# A minibinder against a Xanthomonadaceae recombinase

The target is a recombinase from Xanthomonadaceae.

Target sequence: MWSKAPPPTKEEATRIELAKTGPCMACLALLELQLLEAELVVYGCDYNHAKSGNVRRGHMCGYALCKWHHMRHPMEGNTFATMRQIYGPSLMDGSRTFHETYGSDDELIANQTYINELRAAA

Starting binder sequence: SKEAEKVKKEILRIIKTIKDSRRFIVVLLVLANMEPTDEESKERYRALIEELREVFREDVERDGDVKKAFELSLKLVSLQ

Computed backbone of the complex, before any changes:
Amino acid sequence: MWSKAPPPTKEEATRIELAKTGPCMACLALLELQLLEAELVVYGCDYNHAKSGNVRRGHMCGYALCKWHHMRHPMEGNTFATMRQIYGPSLMDGSRTFHETYGSDDELIANQTYINELRAAA
Amino acid sequence: SKEAEKVKKEILRIIKTIKDSRRFIVVLLVLANMEPTDEESKERYRALIEELREVFREDVERDGDVKKAFELSLKLVSLQ
């Protein structure tokens, strides 16, 4: 069975790699709201592909989420409750709550593009 | 380097004190976590910091802590 989506172009692969080695977009949203200390922003992420219905919108339509925000995996030494208290809801807690907290897919995609442009300029 | 880590910690401390603009807080965090590896990368990084200082000129002029954070970002490049 072949892949349901074509492999990423060079540009798309660069976006994905920068996203995966960079900061979580939900953590940055919390930092911007002054609800998370800068030292707690997670670097090293999954790449979450935005969807329309059940179909992925494409490789450029994605953004970095840490393991908590993406898959609800707590950090070592934390409970689900303490993770929720510090880092807020995960996408796995429900997409409506997630987007009410951190912004729409379009906003998070745009933020990922901005952060990638910043990190690539150097 | 131990001096670079001290400078990075000071940038993060300043980020905690800044109340009026949230976008440059994210920018300063990202800058503090960049680790240029060669002289060409360091020069591009310095140029980026200067460009961002101009983008946020109003904040830099209004707040000495913001001004200091950008100055420390330049110092951090030199220490890497």
């Amino acid at each position: 069975m072949w892949s349901k989506a074509p492999p990423p172009t060079k540009e798309e692969a660069t976006r994905i790699e920068l996203a995966k080695t960079g900061p979580c977009m939900a953590c940055l949203a919390l930092l911007e709201l002054q609800l998370l200390e800068a030292e707690l922003v997670v670097y090293g992420c999954d790449y979450n592909h935005a969807k329309s219905g059940n179909v992925r919108r494409g490789h450029m339509c994605g953004y970095a989420l840490c393991k908590w925000h993406h898959m609800r995996h707590p950090m070592e030494g934390n409970t689900f409750a303490t993770m929720r208290q510090i880092y807020g809801p995960s996408l796995m807690d429900g997409s409506r709550t997630f987007h009410e907290t951190y912004g729409s897919d379009d906003e998070l995609i745009a933020n990922q593009t901005y952060i990638n442009e910043l990190r690539a300029a150097a | 380097s131990k001096e670079a880590e001290k400078v990075k910690k000071e940038i993060l401390r300043i980020i905690k004190t800044i109340k009026d603009s949230r976008r440059f807080i994210v920018v300063l965090l990202v800058l503090a976590n960049m680790e240029p590896t060669d002289e060409e990368s360091k020069e591009r990084y310095r140029a980026l910091i200067e460009e961002l200082r101009e983008v946020f000129r109003e904040d830099v002029e209004r707040d000495g802590d913001v001004k200091k954070a950008f100055e420390l970002s330049l110092k951090l490049v030199s220490l890497q």

Every statement about binding here comes from a prediction, with structures and outcomes alike computed rather than measured.

## The binder's first loop and third helix

The first variant is I18W, in the loop after binder helix 1, where I18 makes a backbone hydrogen bond to target Q34. Predicted affinity falls sharply. The binder can no longer be placed on the target with confidence, so there are no new contacts to inspect. A backbone bond needs no particular side chain, but tryptophan's fused rings may be hard for this loop to accommodate.

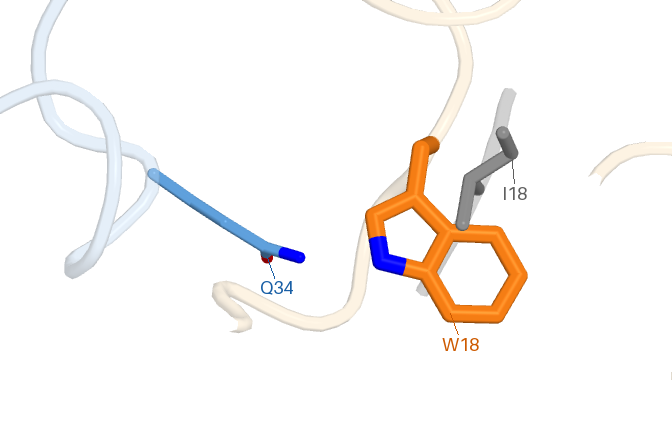
I18W beside target Q34, with the old side chain in gray, the new one in orange and the target in blue. Here and below, any dashes link polar atoms that lie close in one sampled model; the text goes by what most predictions agree on, which may be fewer bonds.

S41F changes a serine in binder helix 3 that only grazes A122, the target's last residue. The mutation is computed to be strongly unfavorable. Phenylalanine makes no more of that contact than serine does, and the contacts do not explain so large a loss.

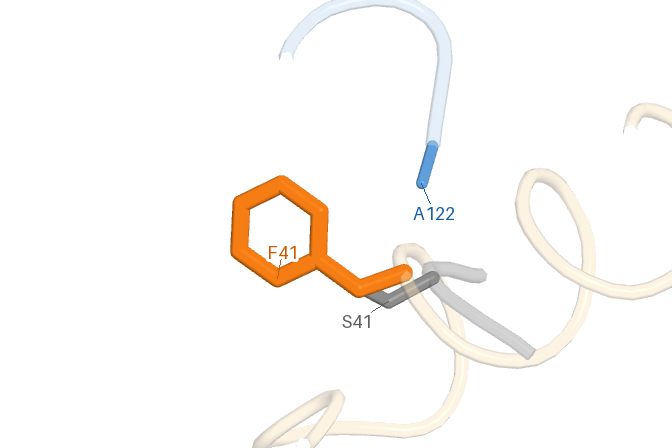
S41F near target A122.

One turn along the same helix, Y45L replaces a tyrosine resting against target A122. This is predicted to strengthen binding greatly, and the variant becomes the best design so far. Leucine keeps the contact, while binder K16 gains one with target E37. A smaller aliphatic side chain, well suited to a helix, may let the binder settle more comfortably against the target's C terminus.

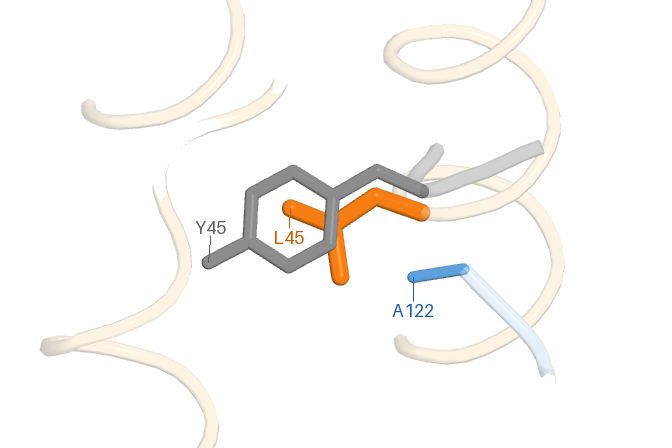
Y45L near target A122.

## The central helix and its flanks

With L45 carried forward, V26M alters a valine in binder helix 2 that lies against target L28 and E32. Predicted affinity drops steeply. Methionine touches the same residues, but binder R23 loses its salt bridge to target E32. The longer side chain probably crowds a space that valine already fills and disturbs the neighboring charge pair.

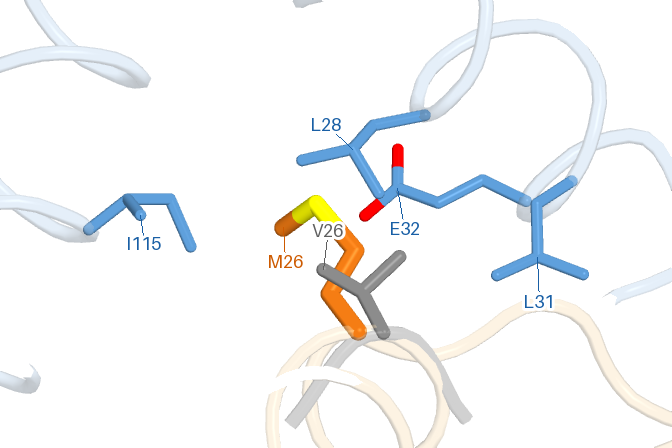
V26M among target L28, L31, E32 and I115.

N33L, toward the end of helix 2, replaces an asparagine that sits against target Y43. The change is predicted to weaken binding severely, and no reliable arrangement of the complex emerges. Leucine is close to asparagine in size, which suggests that the polar amide matters, either beside the tyrosine or in finishing the binder's helix.

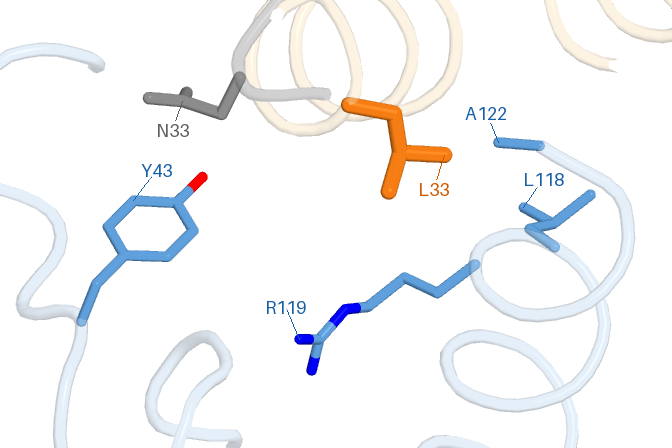
N33L with target Y43, L118, R119 and A122.

The next variant pairs I25K with R44K. In the best design so far, binder I25 leans on target L31, and binder R44 on target A122. Predicted binding is essentially unchanged, and the pair is not kept. K44 holds its contact, K25 only brushes target L31 and Q34, and binder I18 loses its backbone bond to Q34. Neither original side chain seems essential, although opposing effects could be cancelling.

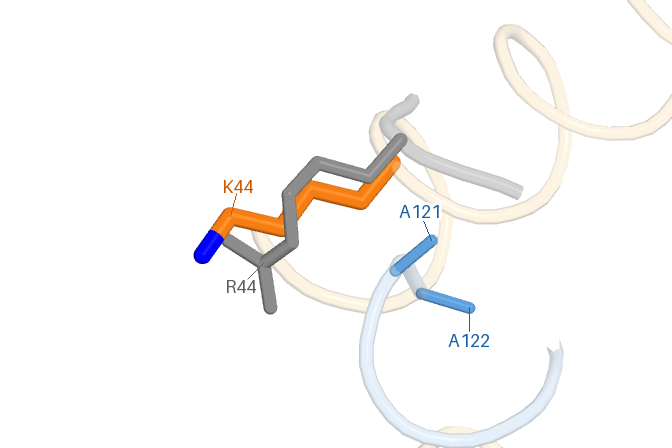
R44K, one of the paired mutations, beside target A121 and A122.

D20N removes the charge from a binder loop residue that just reaches target Q34. Computed affinity stays about level, so the aspartate remains. The asparagine has no persistent partner on the target, as might be expected at a peripheral position where charge matters little.

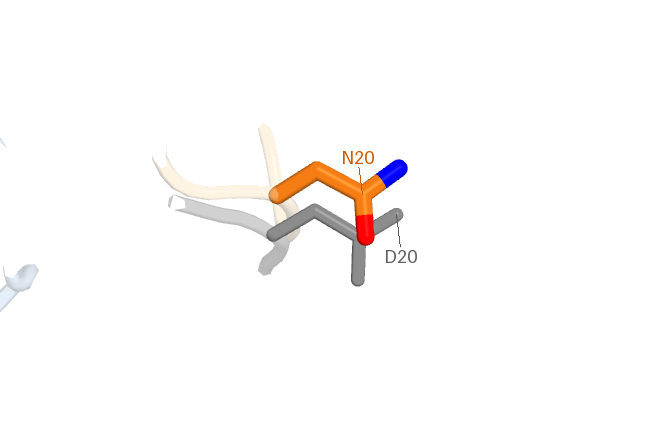
D20N, with no target residue near enough to be drawn.

Back in helix 2, V30S changes a valine nestled among target I115, L118 and R119. It is computed to be highly unfavorable, leaving the binder without a trustworthy placement. Serine is smaller and polar, and probably cannot cover the nonpolar surface formed by the two aliphatic residues and the arginine's stem. Burying a hydroxyl without a partner would also be costly.

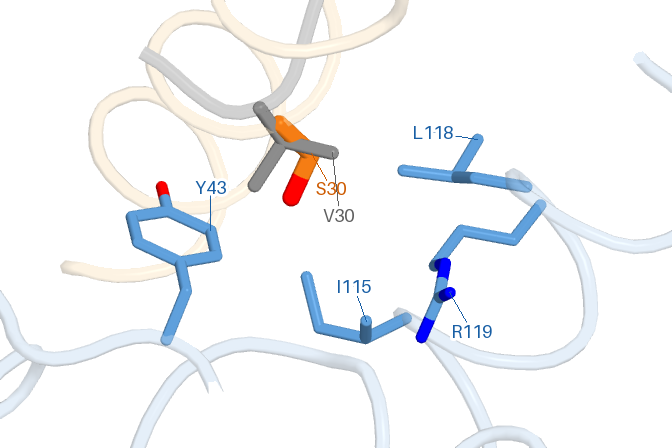
V30S facing target Y43, I115, L118 and R119.

## Around target L31 and the E37 to E39 stretch

K16N sits in binder helix 1, where the lysine now lies along target E37 and forms a salt bridge with it. Predicted affinity rises, and N16 joins L45 in the best design so far. The asparagine stays against target E37 and hydrogen bonds to E37, E39 and the backbone of A38. Binder L12 also gains contact with target A38, and binder L48 with target A122. A short amide apparently suits this acidic stretch better than a long, flexible cation, perhaps because it engages side chains and backbone together.

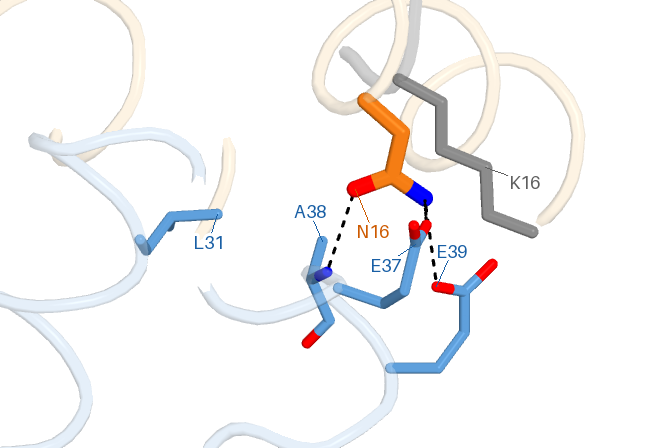
K16N with target L31, E37, A38 and E39.

L29V shortens a helix 2 residue that touches target L31 and V41. There is no appreciable change in predicted binding, and leucine stays. Valine reaches target L31 but not V41, while binder I15 parts from target A38 and binder V30 from target I115. The interface seems able to absorb some loosening here.

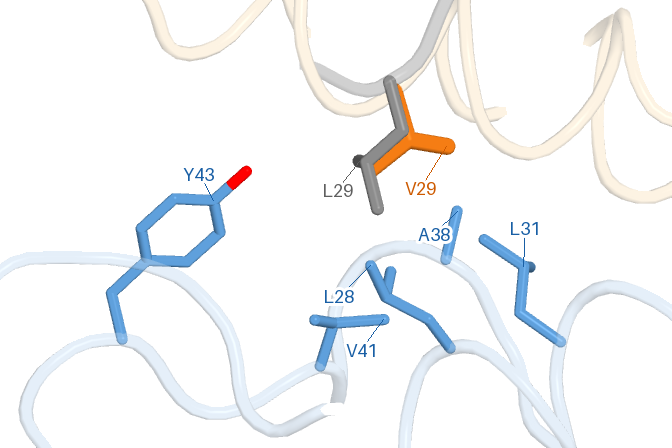
L29V among target L28, L31, A38, V41 and Y43.

I25K returns, this time with L52Q in helix 3. Beforehand, binder I25 contacts target L31 and binder L52 contacts target L118. The pair is predicted to strengthen binding, and both mutations enter the best design so far. K25 only skims target L31, E32 and Q34, Q52 still lies against target L118, and binder L48 loses target A122. Polar side chains may suit these positions, but the contacts offer no clear explanation. Neither mutation is tested alone, so the credit belongs to the pair.

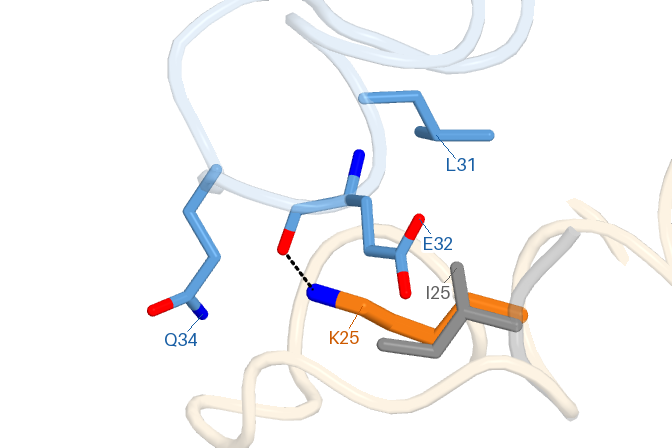
I25K, one of the paired mutations, near target L31, E32 and Q34.

## Along the target's last helix and around Q34

R23W replaces a helix 2 arginine that hydrogen bonds to target N111 and rests on Y114. The computed effect is neutral, and arginine is retained. Tryptophan spreads over target N111, Y114 and I115 and makes a backbone hydrogen bond to E32, while binder Q52 gains a hydrogen bond to target Y114. These additions may simply offset the loss of the arginine's bond.

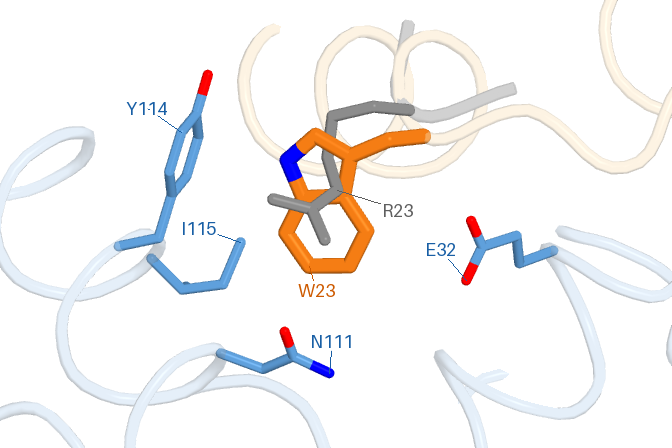
R23W with target E32, N111, Y114 and I115.

In the binder's first loop, K19S changes a residue with a backbone hydrogen bond to target Q34. Predicted affinity hardly moves, and the mutation is not carried forward. Serine makes the same bond, which suggests that the main chain does the work at this position.

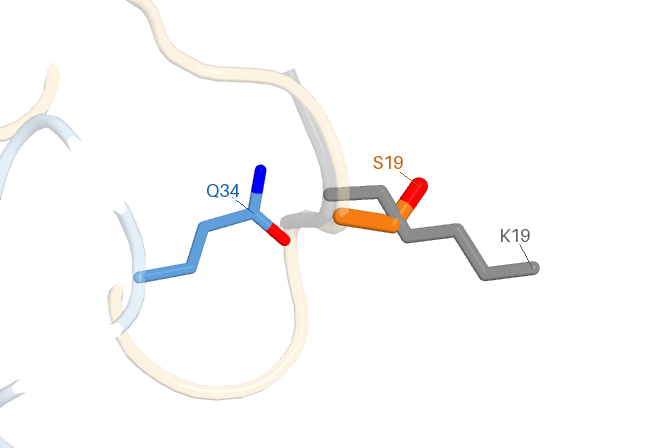
K19S beside target Q34.

V27K puts lysine in place of a helix 2 valine seated against target Y114 and L118. It is predicted to weaken binding. Lysine keeps both contacts, and binder K25 and L48 pick up target L31 and A122, respectively. However, binder S21 loses its hydrogen bond to the backbone of target E32, binder L29 leaves target L31, and binder M34 leaves target L118. A long, charged side chain on this hydrophobic patch probably shifts how the whole helix sits.

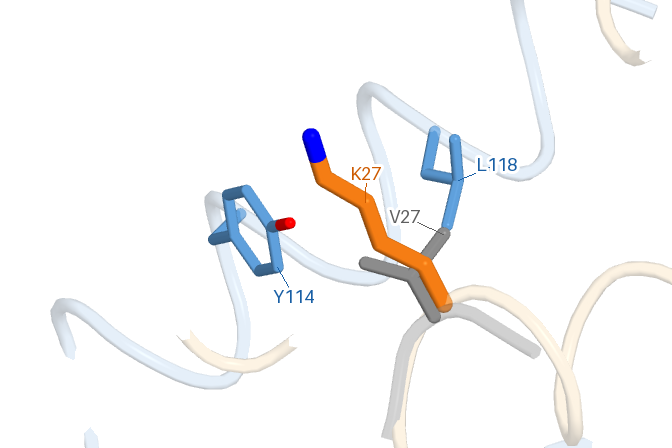
V27K against target Y114 and L118.

I18T revisits the loop isoleucine and its backbone bond to target Q34. Predicted binding is much the same, so I18 stays. Threonine makes only glancing contact with that glutamine, and the bond is gone. This particular bond therefore looks dispensable, at least in the current design.

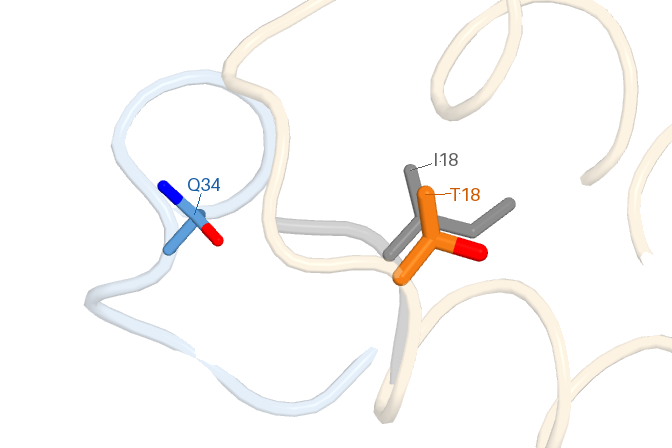
I18T beside target Q34.

R22F changes the loop residue just before helix 2, an arginine in marginal contact with target E32. The mutation is computed to be unfavorable. Phenylalanine presses more closely on that glutamate, but binder S21 loses its hydrogen bond to the glutamate's backbone. A nonpolar ring beside a carboxylate is likely a poor exchange for that bond and a nearby positive charge.

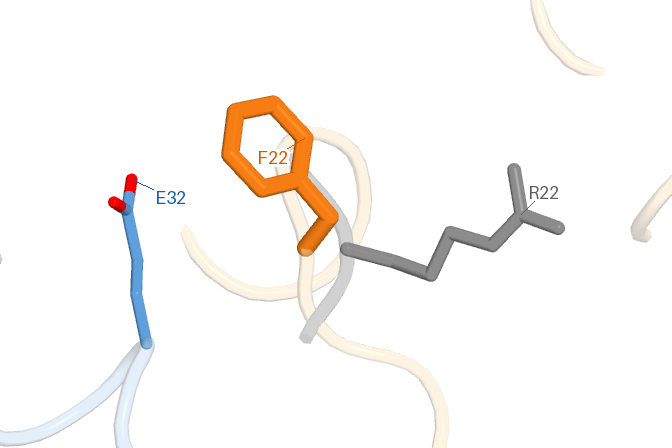
R22F beside target E32.

I18Y and D20S come together in the same loop, where I18 has its backbone bond to target Q34 and D20 lightly touches target E32 and Q34. Predicted affinity holds steady, and neither mutation is adopted. Both new residues merely graze target Q34, and binder V26 regains contact with target E32. Since tyrosine is tolerated here, the result for I18W may reflect tryptophan's greater bulk or the different sequence around it, rather than a general exclusion of aromatics.

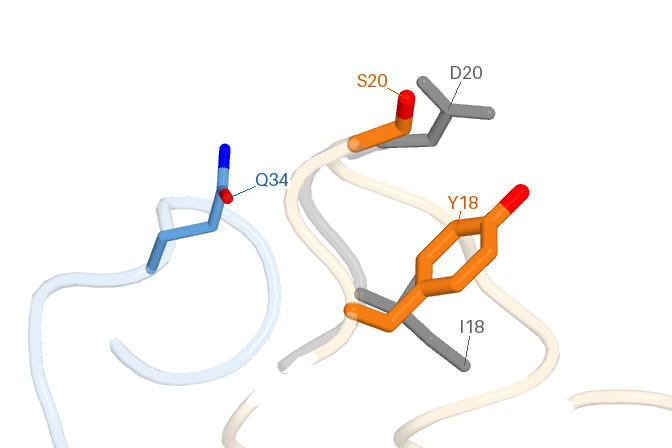
I18Y and D20S near target Q34.

Another variant combines N16Y with V30M. Binder N16 contacts target E37 and hydrogen bonds to E39 and the backbone of A38, while binder V30 sits among target I115, L118 and R119. Predicted affinity falls a long way. Tyrosine still touches target E37 but trades the asparagine's bonds for a backbone bond to target Q34. Methionine keeps the valine's partners and extends to target P23.

Elsewhere, binder L45 loses target A122 as binder L48 gains it, binder V26 meets target E32, and binder N33 hydrogen bonds to target Y43. The lost bonds at position 16 or crowding at position 30 could be responsible, and this variant cannot separate them.

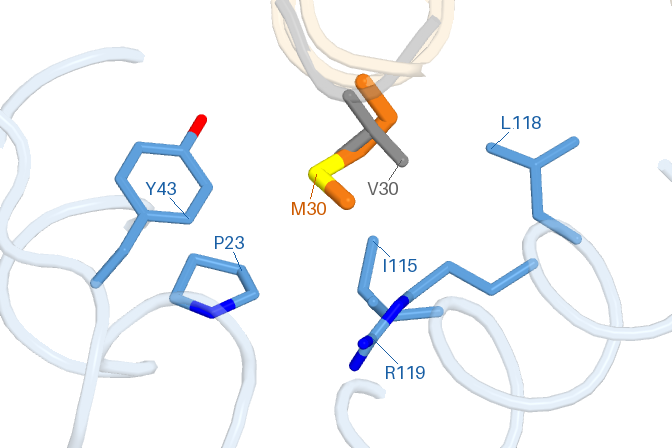
V30M, one of the paired mutations, among target P23, Y43, I115, L118 and R119.

## The interface as a whole

The best design overall carries K16N, I25K, Y45L and L52Q. It is predicted to bind far more strongly than the starting design, and its interface is modelled with confidence.

Final binder sequence: SKEAEKVKKEILRIINTIKDSRRFKVVLLVLANMEPTDEESKERLRALIEEQREVFREDVERDGDVKKAFELSLKLVSLQ

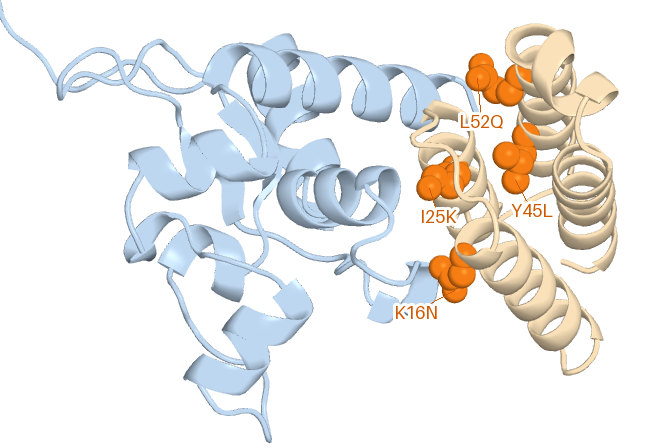
The final complex, with the target in pale blue, the binder in pale orange and the side chains that differ from the start as orange spheres.

The predictions favor compact hydrophobic side chains along binder helix 2: V26 against target L28, V27 against target Y114 and L118, and V30 against target I115, L118 and R119. On helix 3, they prefer leucine to tyrosine at position 45, facing target A122.

Around that core, they favor polar residues. Asparagine suits binder position 16, beside target E37 to E39, and position 33, beside target Y43. Arginine is preferred to phenylalanine at binder position 22, and K25 and Q52 are favored as a pair. The first loop meets target E32 and Q34 largely through hydrogen bonds involving backbone, and binder positions 19, 20, 23, 29 and 44 tolerate the substitutions tried.

The predictions argue against methionine at binder position 26, lysine at 27, serine at 30, leucine at 33, tryptophan at 18, phenylalanine at 22 or 41, and N16Y combined with V30M. Extra contacts from a larger side chain do not in themselves raise predicted affinity. This target appears to want short nonpolar side chains at the center of the interface and well-placed polar groups at its edges.